# Reading an antibody interface with a Leptonema illini protein, one substitution at a time

A glutamate on one of the target's strands sits where the two antibody chains meet, within reach of both. It belongs to an Activator of Hsp90 ATPase 1 family protein from Leptonema illini, and the sequence used here may represent a single domain.

Target sequence: MLIDRTLQKTTVIHATAEAIWDALINPAKIKEYLYGTDTECDWKKGSPLVFRGQYEGHTYEDRGTILDIETGRSLSYSYWSSMSPLPDLPENYATVSFQLLPANGAVTLQLTQRGFTSEEGFSHSDTGWDQVLQKLKEIAER

The binder is an antibody Fv, made of the variable domains of a heavy chain (HC) and a light chain (LC).

Starting design: VH: EVQLQQSGTVLARPGASVKMSCEASGYLYSMLIFHWVKQRPGQGLEWIGAIILTRGKISYIQKFKGKAKLTAVTSTTSVYMELSSLTNEDSAVYYCTLRIFRLFPDYWGQGTLVTVSA VL: EIVLTQSPVTLSVTPGDSVSLSCRASRDVDIFVHWFQQTSHESPRLLIKYAYNLDSGIPSRFSGSGSGTDFTLSINSVETEDFGMYFCQQIYDKPTTFGGGTKLEIK

In silico complex, binder last:
């Protein structure tokens, strides 16, 4: 059952849009800010998106699909985690979106996520994105 | 904030069994993996086993197979560990810990002291 | 199961010294190692996760490095509250074993 919660984060990053885009899609950089997660994706609209890794001795495989992509500008994908309490069914997929907005010698990275089914799931993502976005900023600003 | 409350100190005789509990409260995400860790006085940390609350999937380190038995009650978000055939080697503090996928807080209970003496 | 070997077993230092603690895994565990501090008979405290990621609220004098089989926890300018036990744990494969620990003590 969907709840009416949309997660929004805004991060100002002092780097080029190109550097931020690389951090968003480059599997080596994703591995760095997503705690060892391996990523497989062709980064084209309709491409499958797969995240794989180990967590507490358990393998996991998260799945999604690229919904829209404009290189260097925006990325949107559907997402389901194998560690979620919900089964792998279309109604249990979240939508995650990024937009890069250049301004004043920096780039504002906007994140939105919707498709939450509980307040607990929202709070989990809210906390997790704060930490991920801070690491992504650090990587991009190198 | 998540809190783990463990059951109280146990005094036991050799050969007896003890069952201890760990109850999680607060803001919980439903894929929960509870771990049990042993620490003898002045000794290091020893991983015993884990249980995935919602799936009931259980794993043990070989040393504790047949010694420890993990169970869980999903409705109260509680896990239990039973230790059997107690010896002096089982005298220790036993911690439960909880780790949640994609959250970094590492939640530890306060520990349960088990003392085995004749 | 994966064995973690910590060295040294005991490290005696004066406050202000900088130290490095070693954790070696019996097999490749990628970056899947955590470091814990235990400075009293209380529950251990997470310091470093995934080899090099400082946990929230941990002072910047702590740092971690390594991948594969060799991991290092470094403390730059040890403070008096840092004395105690340090444990590494691998979380790559079950059972998620701990190292034997390193005792950091005042000289």
């Amino acid at each position: 059952m969907l709840i009416d919660r949309t997660l929004q984060k805004t991060t100002v990053i002092h780097a080029t849009a190109e550097a931020i885009w690389d951090a968003l899609i480059n599997p080596a950089k994703i591995k760095e800010y997503l705690y060892g997660t391996d990523t497989e994706c062709d980064w084209k609209k309709g491409s499958p998106l797969v995240f794989r890794g180990q967590y507490e001795g358990h393998t996991y495989e998260d799945r999604g699909t690229i919904l829209d992509i404009e290189t260097g500008r925006s990325l949107s994908y559907s997402y389901w985690s194998s560690m979620s309490p919900l089964p792998d069914l279309p109604e249990n997929y979240a939508t995650v979106s990024f937009q890069l907005l250049p301004a004043n010698g920096a780039v504002t990275l906007q994140l939105t996520q919707r498709g939450f089914t509980s307040e607990e799931g929202f709070s989990h993502s809210d906390t997790g994105w704060d930490q991920v976005l801070q690491k992504l900023k650090e990587i991009a600003e190198r | 904030e998540v809190q783990l409350q463990q059951s109280g100190t146990v005094l036991a005789r050799p050969g007896a069994s003890v069952k201890m509990s760990c109850e999680a409260s607060g803001y919980l995400y439903s894929m929960l993996i509870f771990h049990w860790v042993k620490q003898r006085p002045g000794q290091g940390l020893e991983w015993i086993g884990a249980i995935i609350l919602t799936r009931g999937k259980i794993s043990y380190i070989q040393k504790f197979k047949g010694k420890a038995k993990l169970t869980a009650v999903t409705s109260t978000t509680s896990v239990y560990m039973e230790l059997s055939s107690l010896t002096n080697e089982d005298s220790a503090v036993y911690y439960c810990t909880l780790r949640i996928f994609r959250l970094f807080p590492d939640y530890w209970g306060q520990g349960t002291l088990v003392t085995v003496s004749a | 199961e994966i064995v973690l070997t910590q060295s040294p077993v005991t490290l005696s230092v004066t406050p202000g010294d900088s130290v490095s603690l070693s954790c070696r895994a019996s097999r490749d565990v990628d970056i899947f190692v955590h470091w814990f501090q235990q400075t009293s008979h209380e529950s251990p405290r997470l310091l470093i996760k995934y080899a090099y990621n400082l946990d929230s609220g941990i002072p910047s004098r702590f740092s971690g490095s390594g991948s594969g089989t060799d991991f290092t926890l470094s403390i730059n300018s040890v403070e008096t509250e840092d004395f105690g036990m340090y444990f590494c744990q691998q979380i790559y494969d079950k059972p998620t074993t701990f190292g034997g620990g390193t005792k950091l003590e005042i000289k």

Every structure and binding outcome described here is a computational prediction, with no measurement behind it. Binder residues carry HC or LC and are numbered sequentially along each chain.

The glutamate is target E56, which initially forms a salt bridge with HC R99 and a hydrogen bond with HC H35. Around it, CDR-H3 reaches target Y55, Y60, D62 and M83, CDR-H1 lies along the helix bearing target E120 and H124, and CDR-L2 meets target Y35. Each trial alters the working design, meaning the best so far, and is judged against it.

## Trial 1: HC Y29→Q

HC Y29→Q leaves predicted binding about the same. In CDR-H1, the tyrosine rests against target P85, E120, G121 and H124. Glutamine instead lies against target S123 and H124 and hydrogen bonds to S123 and T127. Nearby, HC M31 gains contact with target H124 while HC Y27 lets go of target E120. New polar contacts plausibly offset the lost ring surface, and the starting sequence remains the working design.

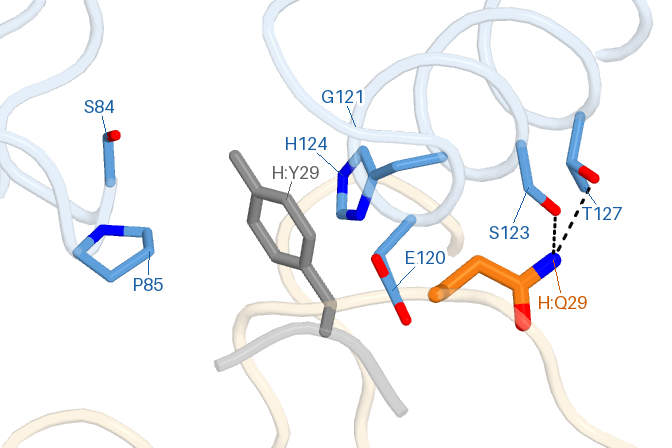
HC Y29→Q near target P85, E120, S123, H124 and T127, with the old side chain in gray, the new one in orange and target residues in blue. Each close-up shows one of several predicted models, with close polar atoms joined by dashes; the text counts only contacts that most of the models share.

## Trial 2: HC F101→M

With HC F101→M, the design is predicted to bind worse. This CDR-H3 phenylalanine nestles among target Y55, Y60 and M83, and its backbone hydrogen bonds to Y55. Methionine reaches the same residues but loses that bond. LC I91 and Y92 gain backbone hydrogen bonds, while the salt bridge from LC D30 to target K31 disappears. A flexible chain probably fills this aromatic patch less well than a flat ring, and phenylalanine stays.

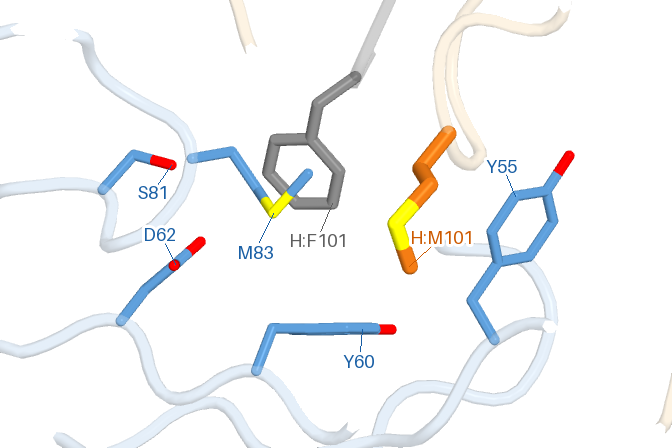
HC F101→M among target Y55, Y60 and M83.

## Trial 3: LC Y50→R

The predicted effect of LC Y50→R is strongly negative. The original CDR-L2 ring lies against target Y35, a loop residue. The arginine variant cannot be placed reliably on the target, so its contacts are unknown. Losing the pairing of aromatic rings is a reasonable, though unproven, explanation. The substitution is dropped.

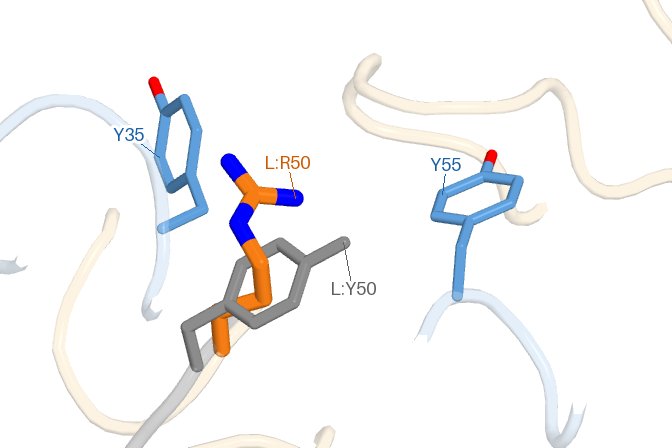
LC Y50→R laid onto the working design's pose, beside target Y35 and Y55.

## Trial 4: HC L28→Y

HC L28→Y is predicted to bind far worse. Leucine at this CDR-H1 position only grazes target E120, and the variant yields no trustworthy arrangement of the complex. So slight a contact does not explain the loss, although a larger ring might crowd the helix or reshape the loop. Leucine is retained.

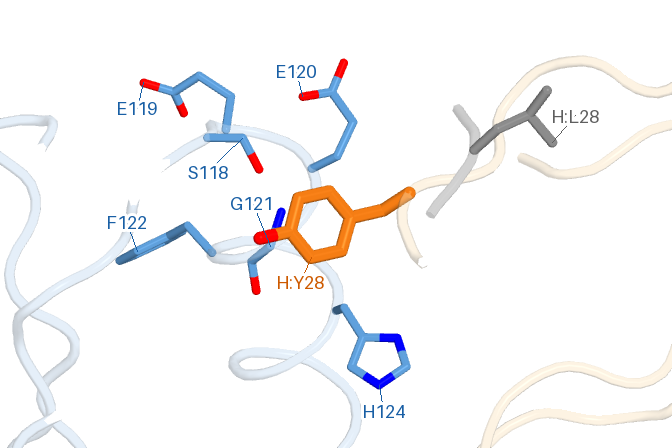
HC L28→Y superimposed on the working design's pose, near target E119, E120, G121 and H124.

## Trial 5: HC F101→L

HC F101→L has a negative predicted effect. The modelled complex is too uncertain to show what becomes of phenylalanine's contacts with target Y55, Y60 and M83. Leucine, like methionine, is hydrophobic without being aromatic, which suggests that this patch needs the ring's shape as well as its greasiness. The working design is unchanged.

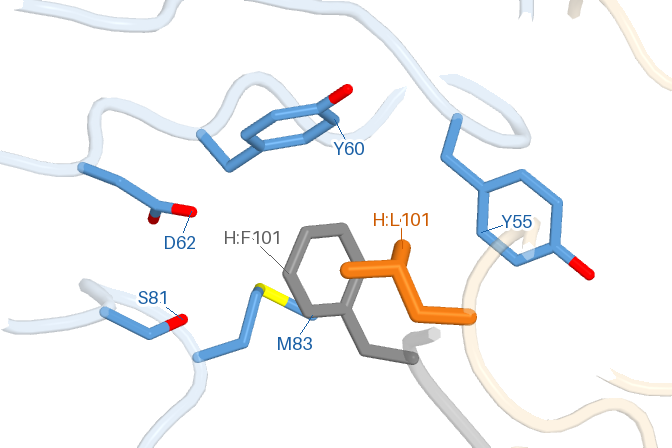
HC F101→L with target Y55, Y60, D62 and M83.

## Trial 6: HC Y27→H

Predicted binding is essentially unchanged by HC Y27→H. The CDR-H1 tyrosine leans on target E120 and S123, hydrogen bonding to S123 and to the backbone of E119 and E120. Histidine confines its packing and hydrogen bonding to target E120, while LC Y52 picks up contacts with target E32. The position seems to tolerate either ring, and the substitution is not carried forward.

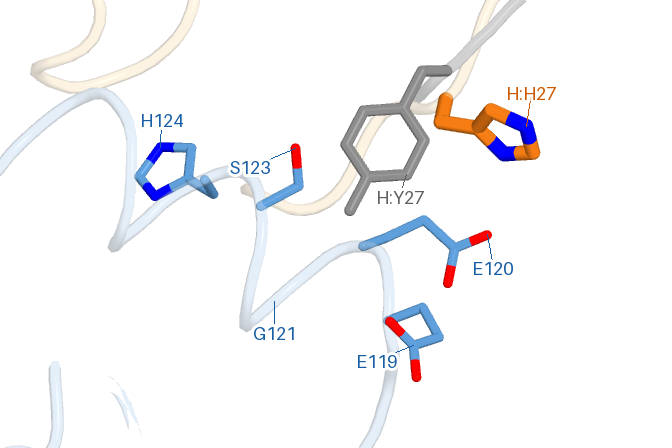
HC Y27→H next to target E119, E120 and S123.

## Trial 7: LC D93→Y

The design carrying LC D93→Y is predicted to bind much worse. The CDR-L3 aspartate only brushes target G57, and the tyrosine variant has no dependable binding geometry. Because the neighbouring LC I91 and K94 sit directly against that same glycine, a bulky ring may disturb a close approach between loops. Tyrosine is set aside.

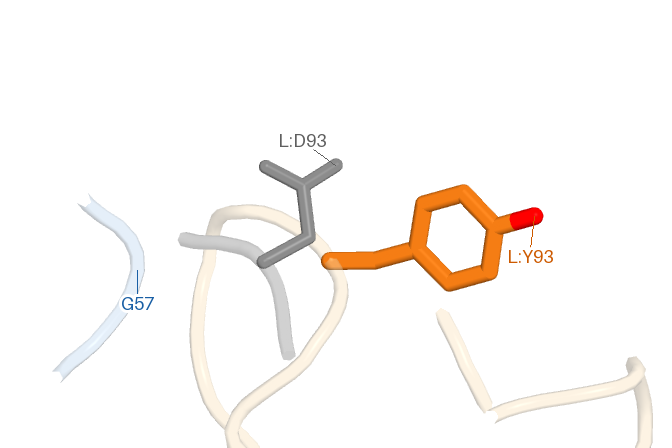
LC D93→Y overlaid on the working design's pose, beside target G57.

## Trial 8: LC Y50→E

For LC Y50→E, the predicted effect is negative. Glutamate hardly reaches target Y35, where the tyrosine makes a packing contact, and LC I31 and F32 both come away from target G36. Since side chains of either charge fare worse here, the missing ring is the simplest shared explanation. LC Y50 stays.

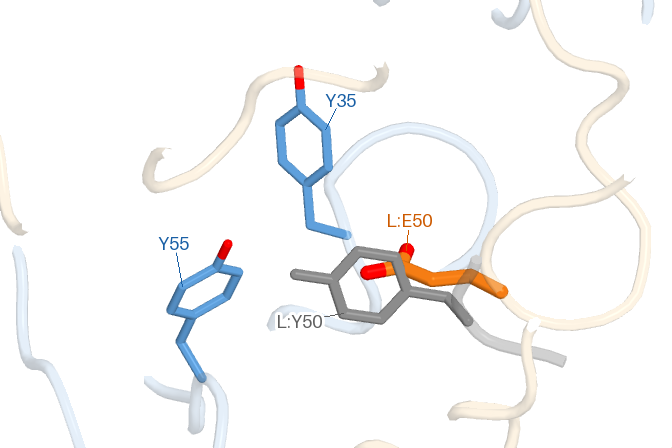
LC Y50→E facing target Y35 and Y55.

## Trial 9: HC R102→D

HC R102→D produces a large negative predicted effect. The CDR-H3 arginine forms a salt bridge with target D62. No reliable placement emerges for the variant, but aspartate would remove that attraction and could bring like charges together. Arginine is kept.

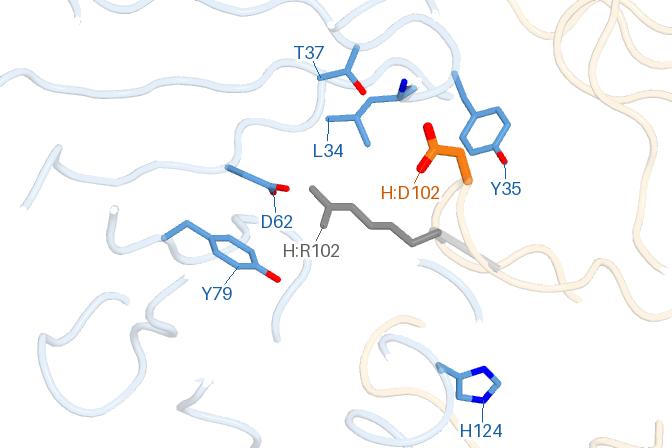
HC R102→D near target Y35, T37, D62 and Y79.

## Trial 10: HC I52→S

HC I52→S is predicted to bind about as well as the working design. The CDR-H2 isoleucine skims target H58, whereas serine has no consistent partner. Elsewhere, the HC F104 backbone gains a hydrogen bond to target Q131, while LC F32 and N53 lose their packing against target Q54 and Y35, respectively. This side chain appears to contribute little in the present pose, and isoleucine remains.

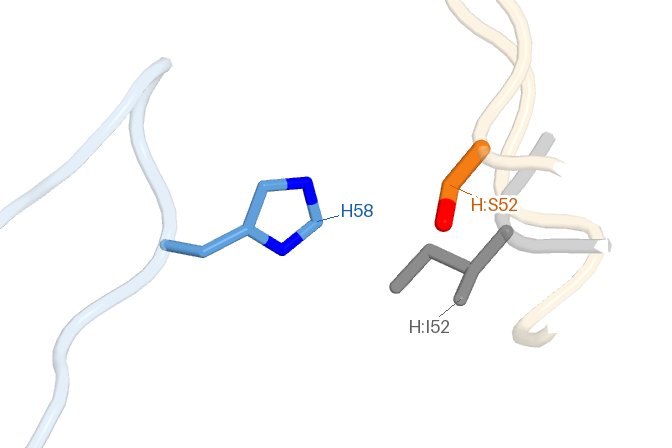
HC I52→S beside target H58.

## Trial 11: LC D93→S

With LC D93→S, the design is predicted to bind better. Serine, like aspartate, makes only glancing contact with target G57, so the local contacts do not explain the gain. The visible changes are in CDR-H1: HC Y29 leaves target P85, settles against target S123 and hydrogen bonds to target T127, and the HC S30 backbone bonds to target H124. HC Y27 releases target E120.

Taken with the tyrosine result, this suggests that a small, neutral residue at LC 93 lets the Fv seat itself more favorably. Serine enters the working design.

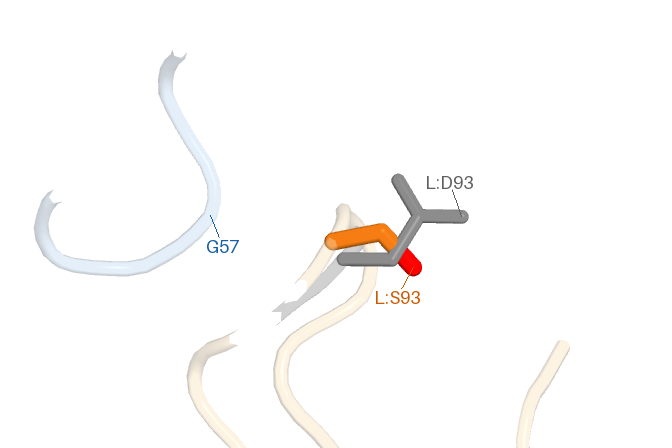
LC D93→S next to target G57.

## Trial 12: HC F101→L

In the updated working design, HC F101→L is predicted to bind far worse. Phenylalanine still contacts target Y55, Y60 and M83, with its backbone now bonded to target H124. Leucine keeps only the M83 contact, and the binder shifts on the target. HC Y29 swings back to target P85, and the recently gained bonds to target T127 and H124 vanish. The ring therefore seems to anchor the pose beyond its own patch, and it stays.

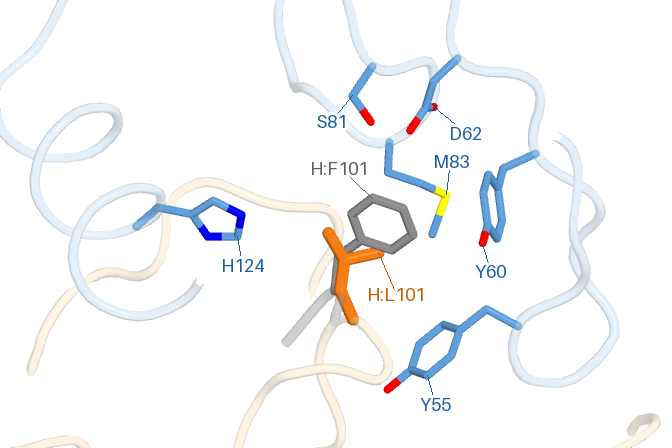
HC F101→L amid target Y55, Y60, M83 and H124.

## Trial 13: HC F104→Y

The predicted effect of HC F104→Y is positive. Phenylalanine in this CDR-H3 position touches target Y35, and tyrosine preserves that contact while also reaching target Y55. The added hydroxyl shows no hydrogen bond to the target, so the benefit probably comes from fuller packing between the target's rings. The working design now carries LC D93→S / HC F104→Y.

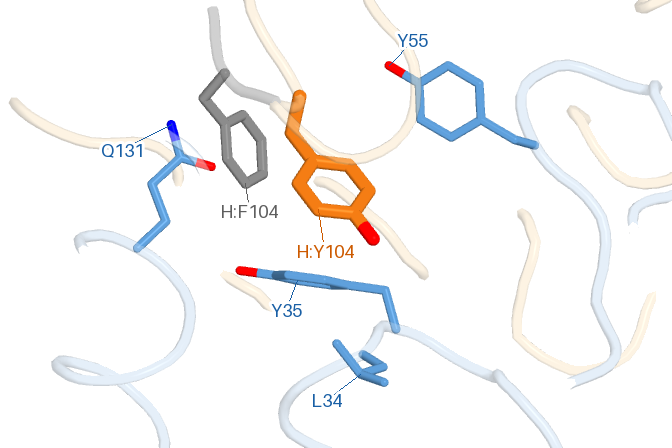
HC F104→Y with target L34, Y35, Y55 and Q131.

## Trial 14: HC K57→E

HC K57→E is predicted to bind better. The CDR-H2 lysine has no lasting contact with the target, while glutamate just reaches target H58. LC Y92 also loses contact with target Q54. These small changes do not account for the gain, though an acid may be a better neighbour for histidine than lysine is. Glutamate joins the working design.

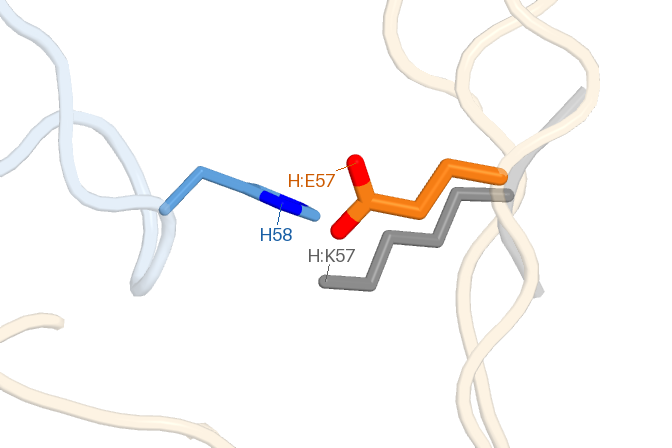
HC K57→E near target H58.

## Trial 15: HC S30→G

HC S30→G has a negative predicted effect. The CDR-H1 serine sits against target E120 and hydrogen bonds to target H124 through both backbone and side chain. Glycine loses these interactions and only skirts target M83 and P85. Its neighbour HC Y29 slips from target S123 and T127 toward P85, E120 and G121. Removing the hydroxyl and loosening the backbone probably unsettle the loop, so serine is retained.

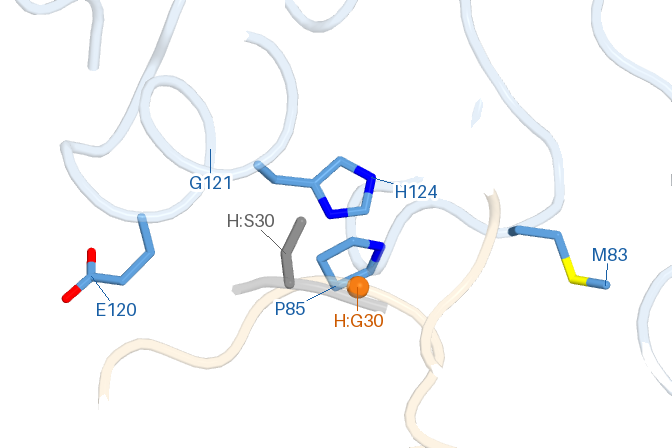
HC S30→G among target M83, P85, E120 and H124.

## The final design: LC D93→S / HC F104→Y / HC K57→E

The best design overall combines these three substitutions. It is predicted to bind far better than the starting design, and its interface is modelled with confidence.

Final sequence: VH: EVQLQQSGTVLARPGASVKMSCEASGYLYSMLIFHWVKQRPGQGLEWIGAIILTRGEISYIQKFKGKAKLTAVTSTTSVYMELSSLTNEDSAVYYCTLRIFRLYPDYWGQGTLVTVSA VL: EIVLTQSPVTLSVTPGDSVSLSCRASRDVDIFVHWFQQTSHESPRLLIKYAYNLDSGIPSRFSGSGSGTDFTLSINSVETEDFGMYFCQQIYSKPTTFGGGTKLEIK

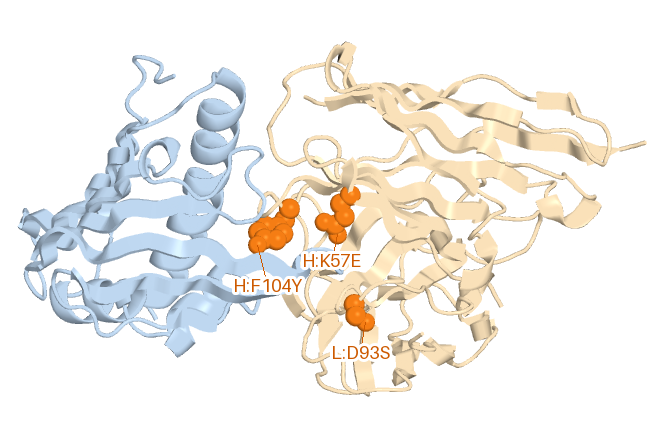
The whole final complex, with the target in pale blue, the binder in pale orange and side chains that differ from the start as orange spheres.

## What this target wants from a binder

The predictions favor aromatic side chains against the target's tyrosines: HC F101 at target Y55, Y60 and M83, LC Y50 at target Y35, and HC Y104 spanning target Y35 and Y55. They also favor keeping the positive charge of HC R102 opposite target D62. The salt bridge from HC R99 to target E56 appears in both the starting and final designs, although no trial tests it.

Around this core, the predictions favor serine at HC 30 to hydrogen bond with target H124, a small neutral residue at LC 93 beside target G57, and glutamate over lysine at HC 57 near target H58. HC 27, 29 and 52 each tolerate the one alternative tried in the starting design.

The changes to avoid, by these predictions, are aliphatic replacements for HC F101, either charge at LC 50, charge reversal at HC 102, glycine at HC 30, and a bulky ring at HC 28 or LC 93, where light contact with the target is no guarantee of spare room.